Designing an antibody against ribonuclease P protein component 4

The target is protein component 4 of Pyrococcus furiosus ribonuclease P, the enzyme that trims the 5′ end of precursor tRNA. The site spans strands rich in arginine and lysine, their neighboring loops and parts of nearby helices.

Target sequence: MAKYNEKKEKKRIAKERIDILFSLAERVFPYSPELAKRYVELALLVQQKAKVKIPRKWKRRYCKKCHAFLVPGINARVRLRQKRMPHIVVKCLECGHIMRYPYIKEIKKRRKEKMEY

Starting antibody Fv: VH: EVQLVQSGAEVKKPGASVKVSCKASGYTFTKIYIHWVRQAPGQGLEWIGGIDTDTGKPKYRQKFQGRVTMTADTSTSTVYMELSSLRSEDTAVYYCARLYYDEEYGVVLFIFYVWGQGTLVTVSS VL: DVQVTQSPSSLSASVGDRVTITCRSSQSLTDSDGDNELSWYLHKPGKAPQLLIYEGSNRASGVPDRFSGSGSGTDFTLTISSLQPEDFATYYCMQSFLPPLTFGQGTKVEIK

Predicted structure:
Amino acid sequence: MAKYNEKKEKKRIAKERIDILFSLAERVFPYSPELAKRYVELALLVQQKAKVKIPRKWKRRYCKKCHAFLVPGINARVRLRQKRMPHIVVKCLECGHIMRYPYIKEIKKRRKEKMEY
Amino acid sequence: EVQLVQSGAEVKKPGASVKVSCKASGYTFTKIYIHWVRQAPGQGLEWIGGIDTDTGKPKYRQKFQGRVTMTADTSTSTVYMELSSLRSEDTAVYYCARLYYDEEYGVVLFIFYVWGQGTLVTVSS
Amino acid sequence: DVQVTQSPSSLSASVGDRVTITCRSSQSLTDSDGDNELSWYLHKPGKAPQLLIYEGSNRASGVPDRFSGSGSGTDFTLTISSLQPEDFATYYCMQSFLPPLTFGQGTKVEIK
């Protein structure tokens, strides 16, 4: 019982540390993208050692190849692909790597009447 | 219809700073990506950088790193670009422009489809 | 940096003429999905630039059918099928494949 609770607590602490590291990456990004990348890399090391998942809110906010912290409209392009299967395509503009994420939910086009091309 | 309205023309001396405003009107200001482009007399268009107005996170072209600051004020729906240590070659018309954004799907494309009217900045002694 | 070069730098044409402007990139602007990261803009002195074509070939909202874009990879073309009086302006291509975003040097279309 004590060893089980200790393992569960270590994973909870690791998830908290990952969130802090990504939050630091976001905060420092305007000043030092290289430092932001280092925080992402540290978060990935914590995730690997503790065998936990990256929190959902950060899952799409880093490049899986070059580990840059991603800000859509600044160093990342986001596109919707509907051929074969609906999915979100994120392109890292630091290294050109493309990441794909399944798009499970449908979203009505009519919610955005004033969007222009 | 989204419109971008910029502040008026400025005349500055070398070494001074200039702060140009770009006010968005129409729809929600948050979730707008504003970039800045300039055109010096007799020259083409030159990209300066951009800012995510939701988080206030900018990125600058390396050429301007250290001299340019971009900020956003969501309460007034206004983005500012400040350029310091002005030189005569900084004389240009400065435009703000917005990227394509589709809130429904989170699509963000590097396409400038809405532009401000431009702000002439003249740097002369 | 990705560089784009337009040809010609200027041209003279009459109303009704077919006009072709080319944009050549120092590297491919086509991503692995086949999407072209190139746009075309029209610019008149004293006015804001106006988007004409995005992603190589798509007309922006409100742009007349006489404007068309084509090409892929490193070579892109803007065509005006029948030049109108309001089309005398400077035209720019812009690559958005990788920052810094870069424009061509411009093509000035003048009345003959």

The structures and binding effects described here are all computed predictions, not measurements. Antibody residues are marked HC (heavy chain) or LC (light chain) and numbered sequentially along each chain, while unmarked residues belong to the target. Each mutant is compared with its parent, the best design so far.

What happens when HC K57L is paired with HC F110P? The mutant is predicted to bind far more weakly. In the parent, HC K57 lies against E26, P30 and V71, and the HC F110 ring touches G73, I74, A76, R77 and L93. The mutant cannot be placed reliably on the target, so neither mutation can be singled out.

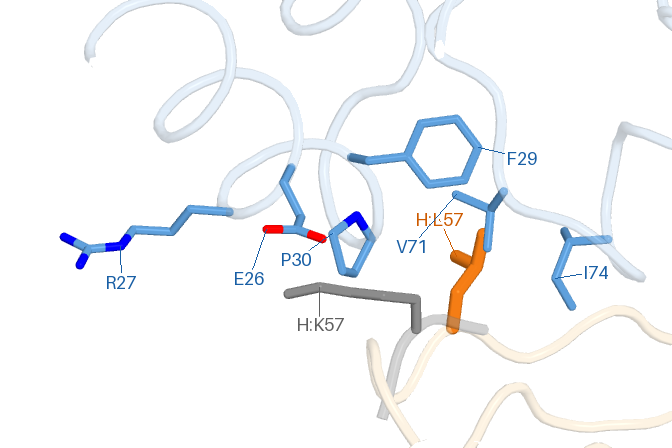
HC K57L near E26, P30 and V71, with the old side chain gray, the new one orange and target residues blue. Dashes in these pictures mark polar contacts in a single prediction; the text counts only contacts that most of the models share.

How do HC E104R and LC D33E fare? They come out ahead in the prediction, and both are carried forward. LC E33 keeps the backbone hydrogen bond to R81 and the salt bridges to R81 and R100, while its longer side chain also reaches V89 and I98. HC R104 gives up contact with K109 and only grazes Y103 and R110. Extra reach with the same charge at LC 33 is a plausible explanation, though neither mutation is tested alone.

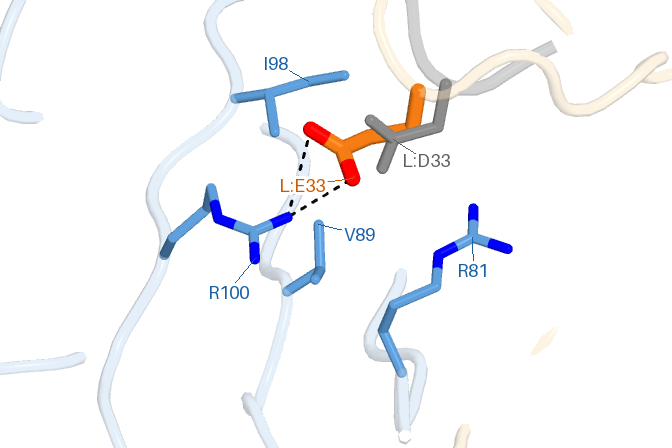
LC D33E beside R81, V89, I98 and R100.

What do two tyrosines, LC E37Y and LC N58Y, bring? Predicted binding is about the same, and the parent stays. LC Y37 trades salt bridges with R77 and R79 for a hydrogen bond to R77 and contact with K91. LC D35 and LC E55 gain bridges to R77, which may compensate. LC 58 makes no steady contact in either form.

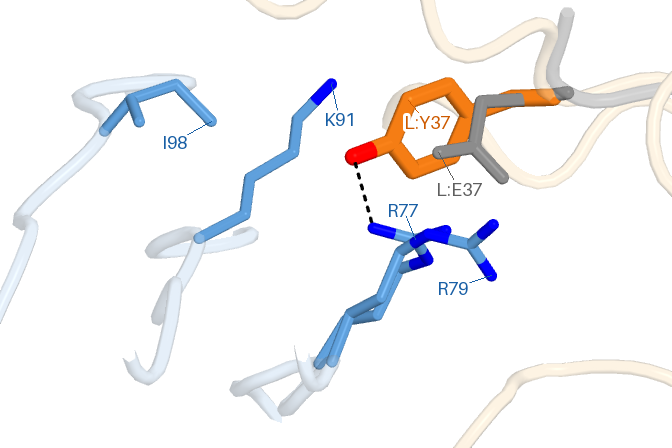
LC E37Y among R77, R79 and K91.

What follows from HC K57R, HC Y100D and LC S32M? Together they are predicted to weaken binding. HC R57 hydrogen-bonds to the backbone of F29 and P30 but leaves E26 and V71, and nearby HC K59 loses its salt bridge to E94. Those losses may outweigh the new bonds. HC 100 still lacks a steady contact, and LC 32 still only brushes I98.

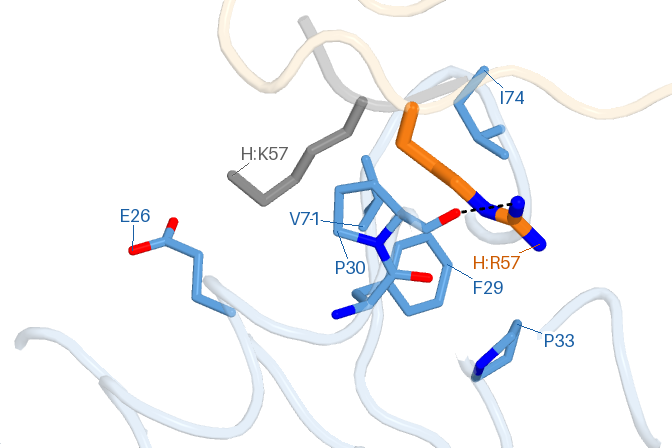
HC K57R near E26, F29, P30 and P33.

How does the interface respond to HC L99N with LC Y54K? This mutant comes out behind in the prediction. HC N99 replaces leucine's packing against G73 with a hydrogen bond to its backbone, while HC H35 loses its own bond to G73. The exchange may cost nonpolar contact for little polar gain. LC 54, in the framework, has no lasting target contact either way.

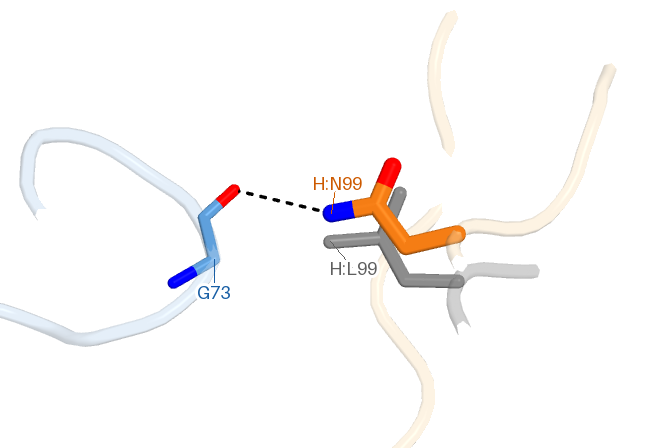
HC L99N next to G73.

What about HC Y100I, LC D31Q and LC E33Y? The trio is predicted to bind more weakly. HC I100 reaches M115 and Y117, LC Q31 hydrogen-bonds to K91, and LC Y33 to R77. However, the two replaced acids take with them salt bridges to R77, R81 and R100, suggesting that neutral groups are poor substitutes on this positively charged surface.

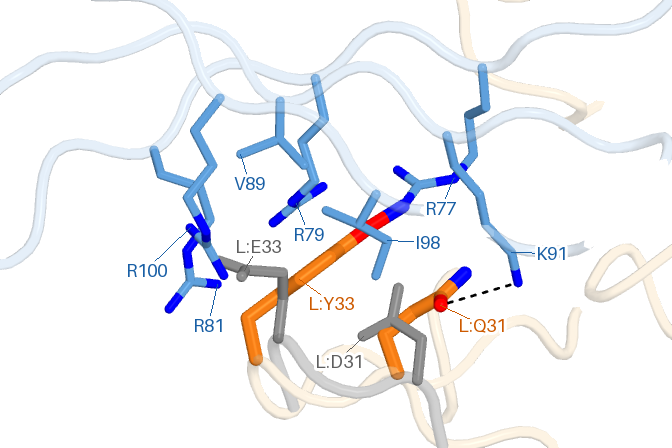
LC E33Y and LC D31Q with R77, R81, K91 and R100.

Where do HC D52F and LC E55Q lead? They come out far behind in the prediction. In the parent, HC D52 rests against I74 and LC E55 pairs with R79. Crowding by the ring and loss of the charge are both possible causes, but there is no dependable model of the bound mutant to tell them apart.

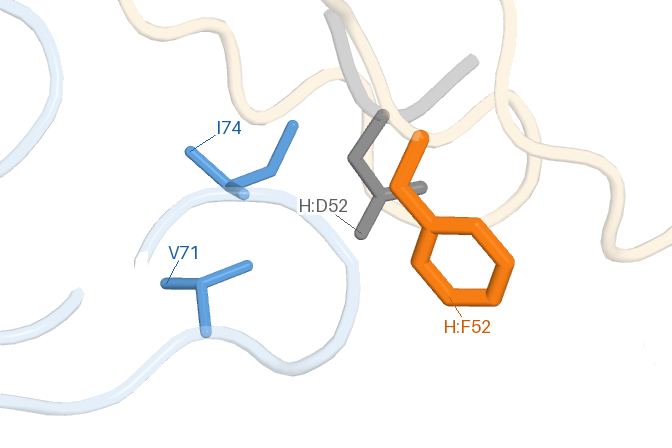
HC D52F beside V71 and I74.

What is the effect of HC K57L, HC P58A and LC E37D? They are predicted to strengthen binding, and this mutant becomes the parent. HC L57 keeps contact with F29, P30 and V71, a nonpolar patch that should suit leucine. HC A58 leaves P30 and just skims F29 and I74. The shorter LC D37 bridges R77 and K91 in place of R77 and R79. Any of the three could contribute.

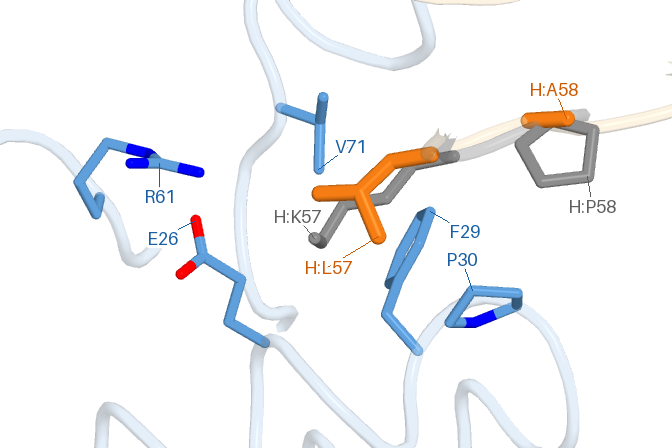
HC K57L and HC P58A near F29, P30 and V71.

How do HC T55S, HC Y113E and LC F97L compare with this parent? The prediction is about level, so they are not kept. LC L97 loses a backbone hydrogen bond to K91 and touches K91 and L93 only lightly. HC S55 drops a faint contact with E26, and HC 113 has no steady partner. New contacts elsewhere, including a bridge from LC D31 to K91, may offset the losses.

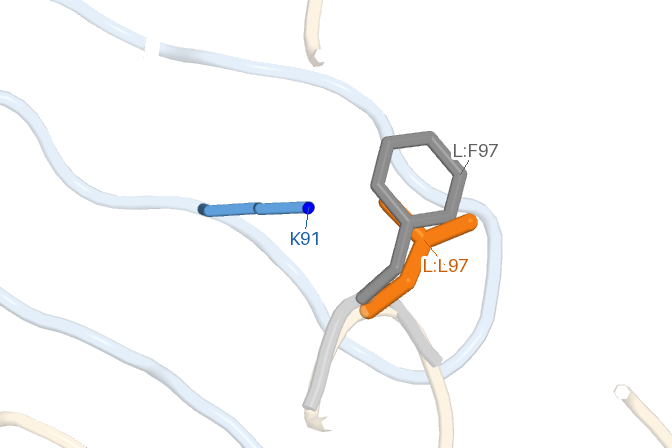
LC F97L next to K91.

And if HC Y113E is combined with HC D54V? Predicted binding is essentially unchanged, and the parent stands. Neither position holds a steady target contact before or after, which fits the result.

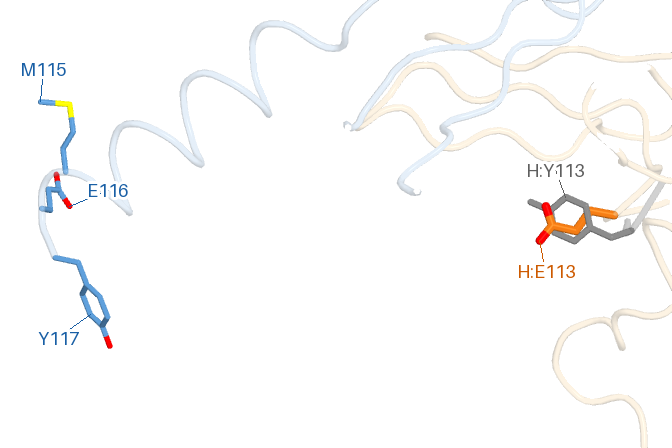
HC Y113E with M115, E116 and Y117.

What comes of HC G106F with LC E55W? The pair is predicted to weaken binding greatly. HC F106 reaches I107, R110 and M115, where glycine only grazed V78. LC W55 still lies against R79 but cannot form a salt bridge. Losing that charge, or the glycine's backbone freedom, may cost more than the rings provide.

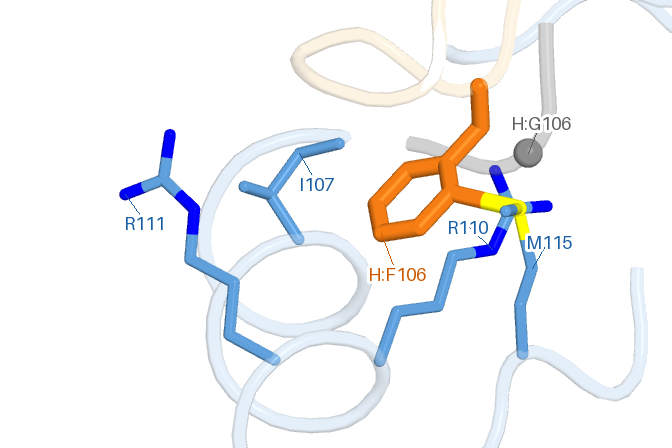
HC G106F near I107, R110 and M115.

How does a mutant with HC V108Y, HC Y113F and LC A60Q perform? It is predicted to bind much more weakly. HC Y108 retains the contacts with P72 and G73 and the backbone bond to V78, and adds packing against V78. The other two positions have no steady contacts. HC Y33 loses P72 and HC Y105 loses L80, so the ring may displace its neighbors, but the contacts do not clearly explain so large a drop.

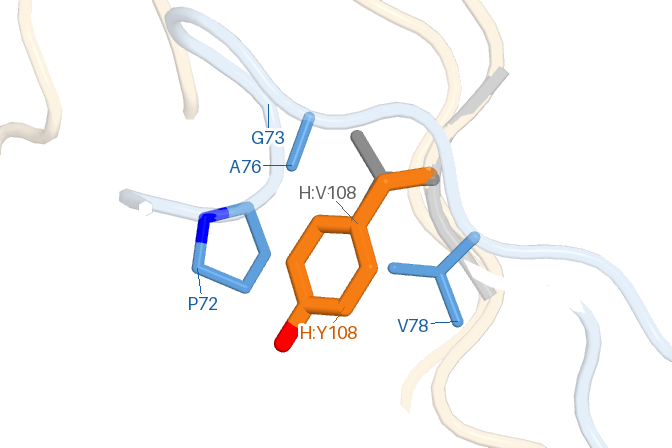
HC V108Y beside P72, G73 and V78.

What do HC Y105F and LC E33Q do? They probably come out behind in the prediction. HC F105 keeps L80 and exchanges Y103 for I107 and a backbone hydrogen bond to R110. LC Q33 preserves glutamate's packing and backbone bond, but a hydrogen bond to R100 replaces two salt bridges. This tentatively points again to the value of charge at LC 33.

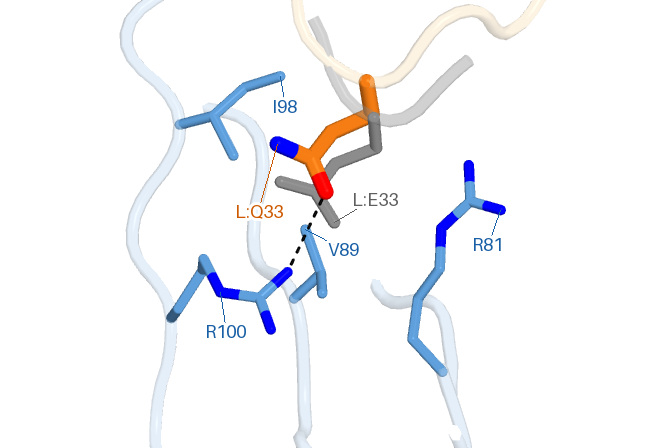
LC E33Q among R81, V89, I98 and R100.

What happens when HC F110P comes with LC P99L? The mutant is predicted to bind far more tightly, and both mutations are kept. HC P110 retains only R77 from the ring's broad set of contacts. LC L99 still touches L93, adds N75 and forms a backbone-to-backbone hydrogen bond with L93. Unlike proline, leucine has a backbone NH to donate, which may explain that bond. HC L57 and HC P110 also appear together in the first mutant, so their effect seems to depend on the surrounding sequence.

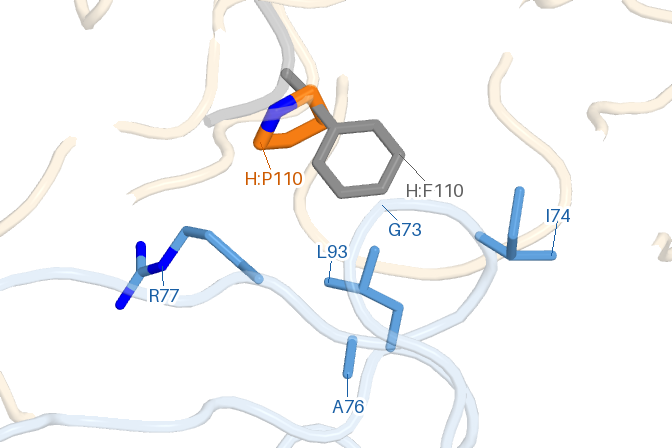
HC F110P with G73, I74, A76, R77 and L93.

How do HC V108Q and LC L98Y affect this parent? They leave predicted binding about where it is and are not adopted. HC Q108 keeps valine's contacts and backbone bond while adding packing against V78. LC Y98 touches G96 as well as C95, but LC F97 loses its backbone bond to K91, so gains and losses may cancel.

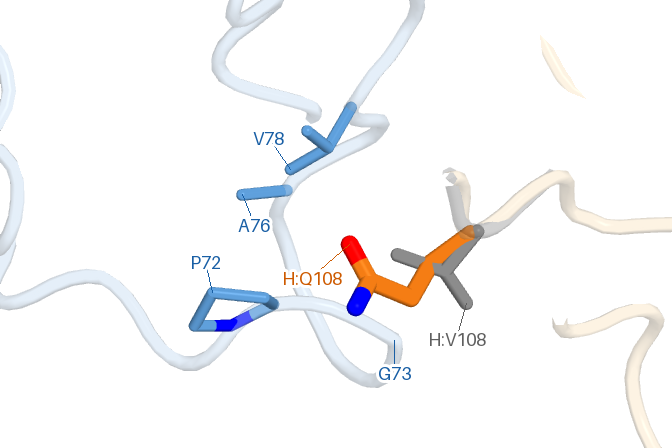
HC V108Q near P72, G73 and V78.

The best design carries HC K57L, HC P58A, HC E104R and HC F110P with LC D33E, LC E37D and LC P99L. It is predicted to bind far more tightly than the starting antibody, and its interface is modelled with confidence.

Final sequence: VH: EVQLVQSGAEVKKPGASVKVSCKASGYTFTKIYIHWVRQAPGQGLEWIGGIDTDTGLAKYRQKFQGRVTMTADTSTSTVYMELSSLRSEDTAVYYCARLYYDERYGVVLPIFYVWGQGTLVTVSS VL: DVQVTQSPSSLSASVGDRVTITCRSSQSLTDSEGDNDLSWYLHKPGKAPQLLIYEGSNRASGVPDRFSGSGSGTDFTLTISSLQPEDFATYYCMQSFLLPLTFGQGTKVEIK

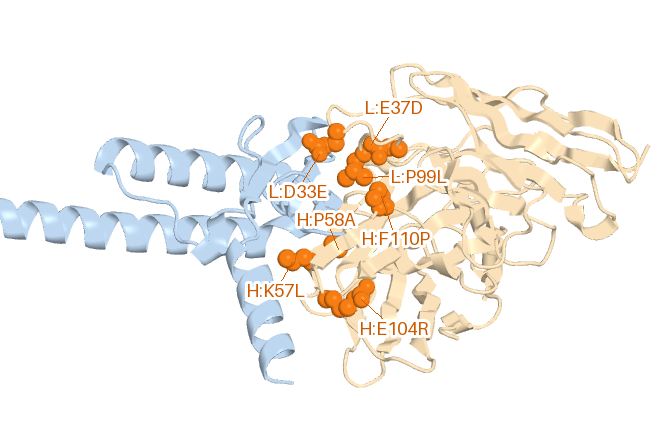
The final complex, with the target pale blue, the antibody pale orange and side chains that differ from the start as orange spheres.

Against this target, the predictions favor acidic side chains at LC 31, 33, 35, 37 and 55, facing R77, R79, R81, K91 and R100. The best combination has glutamate at LC 33 and aspartate at LC 37, although a mutant with LC Y37 holds level. They also favor leucine at HC 57, against P30 and V71, and leucine at LC 99, pairing with the L93 backbone, alongside proline at HC 110. HC Y33, HC H35 and nonpolar HC L99 hold the loop around G73. HC 108 pairs with the V78 backbone, and either valine or glutamine appears acceptable there.

The predictions disfavor mutants that remove the charge at LC 33 or LC 55, put asparagine at HC 99, or place aromatic rings at HC 52, 106 or 108. Because every mutant changes several residues, these preferences are best applied as combinations.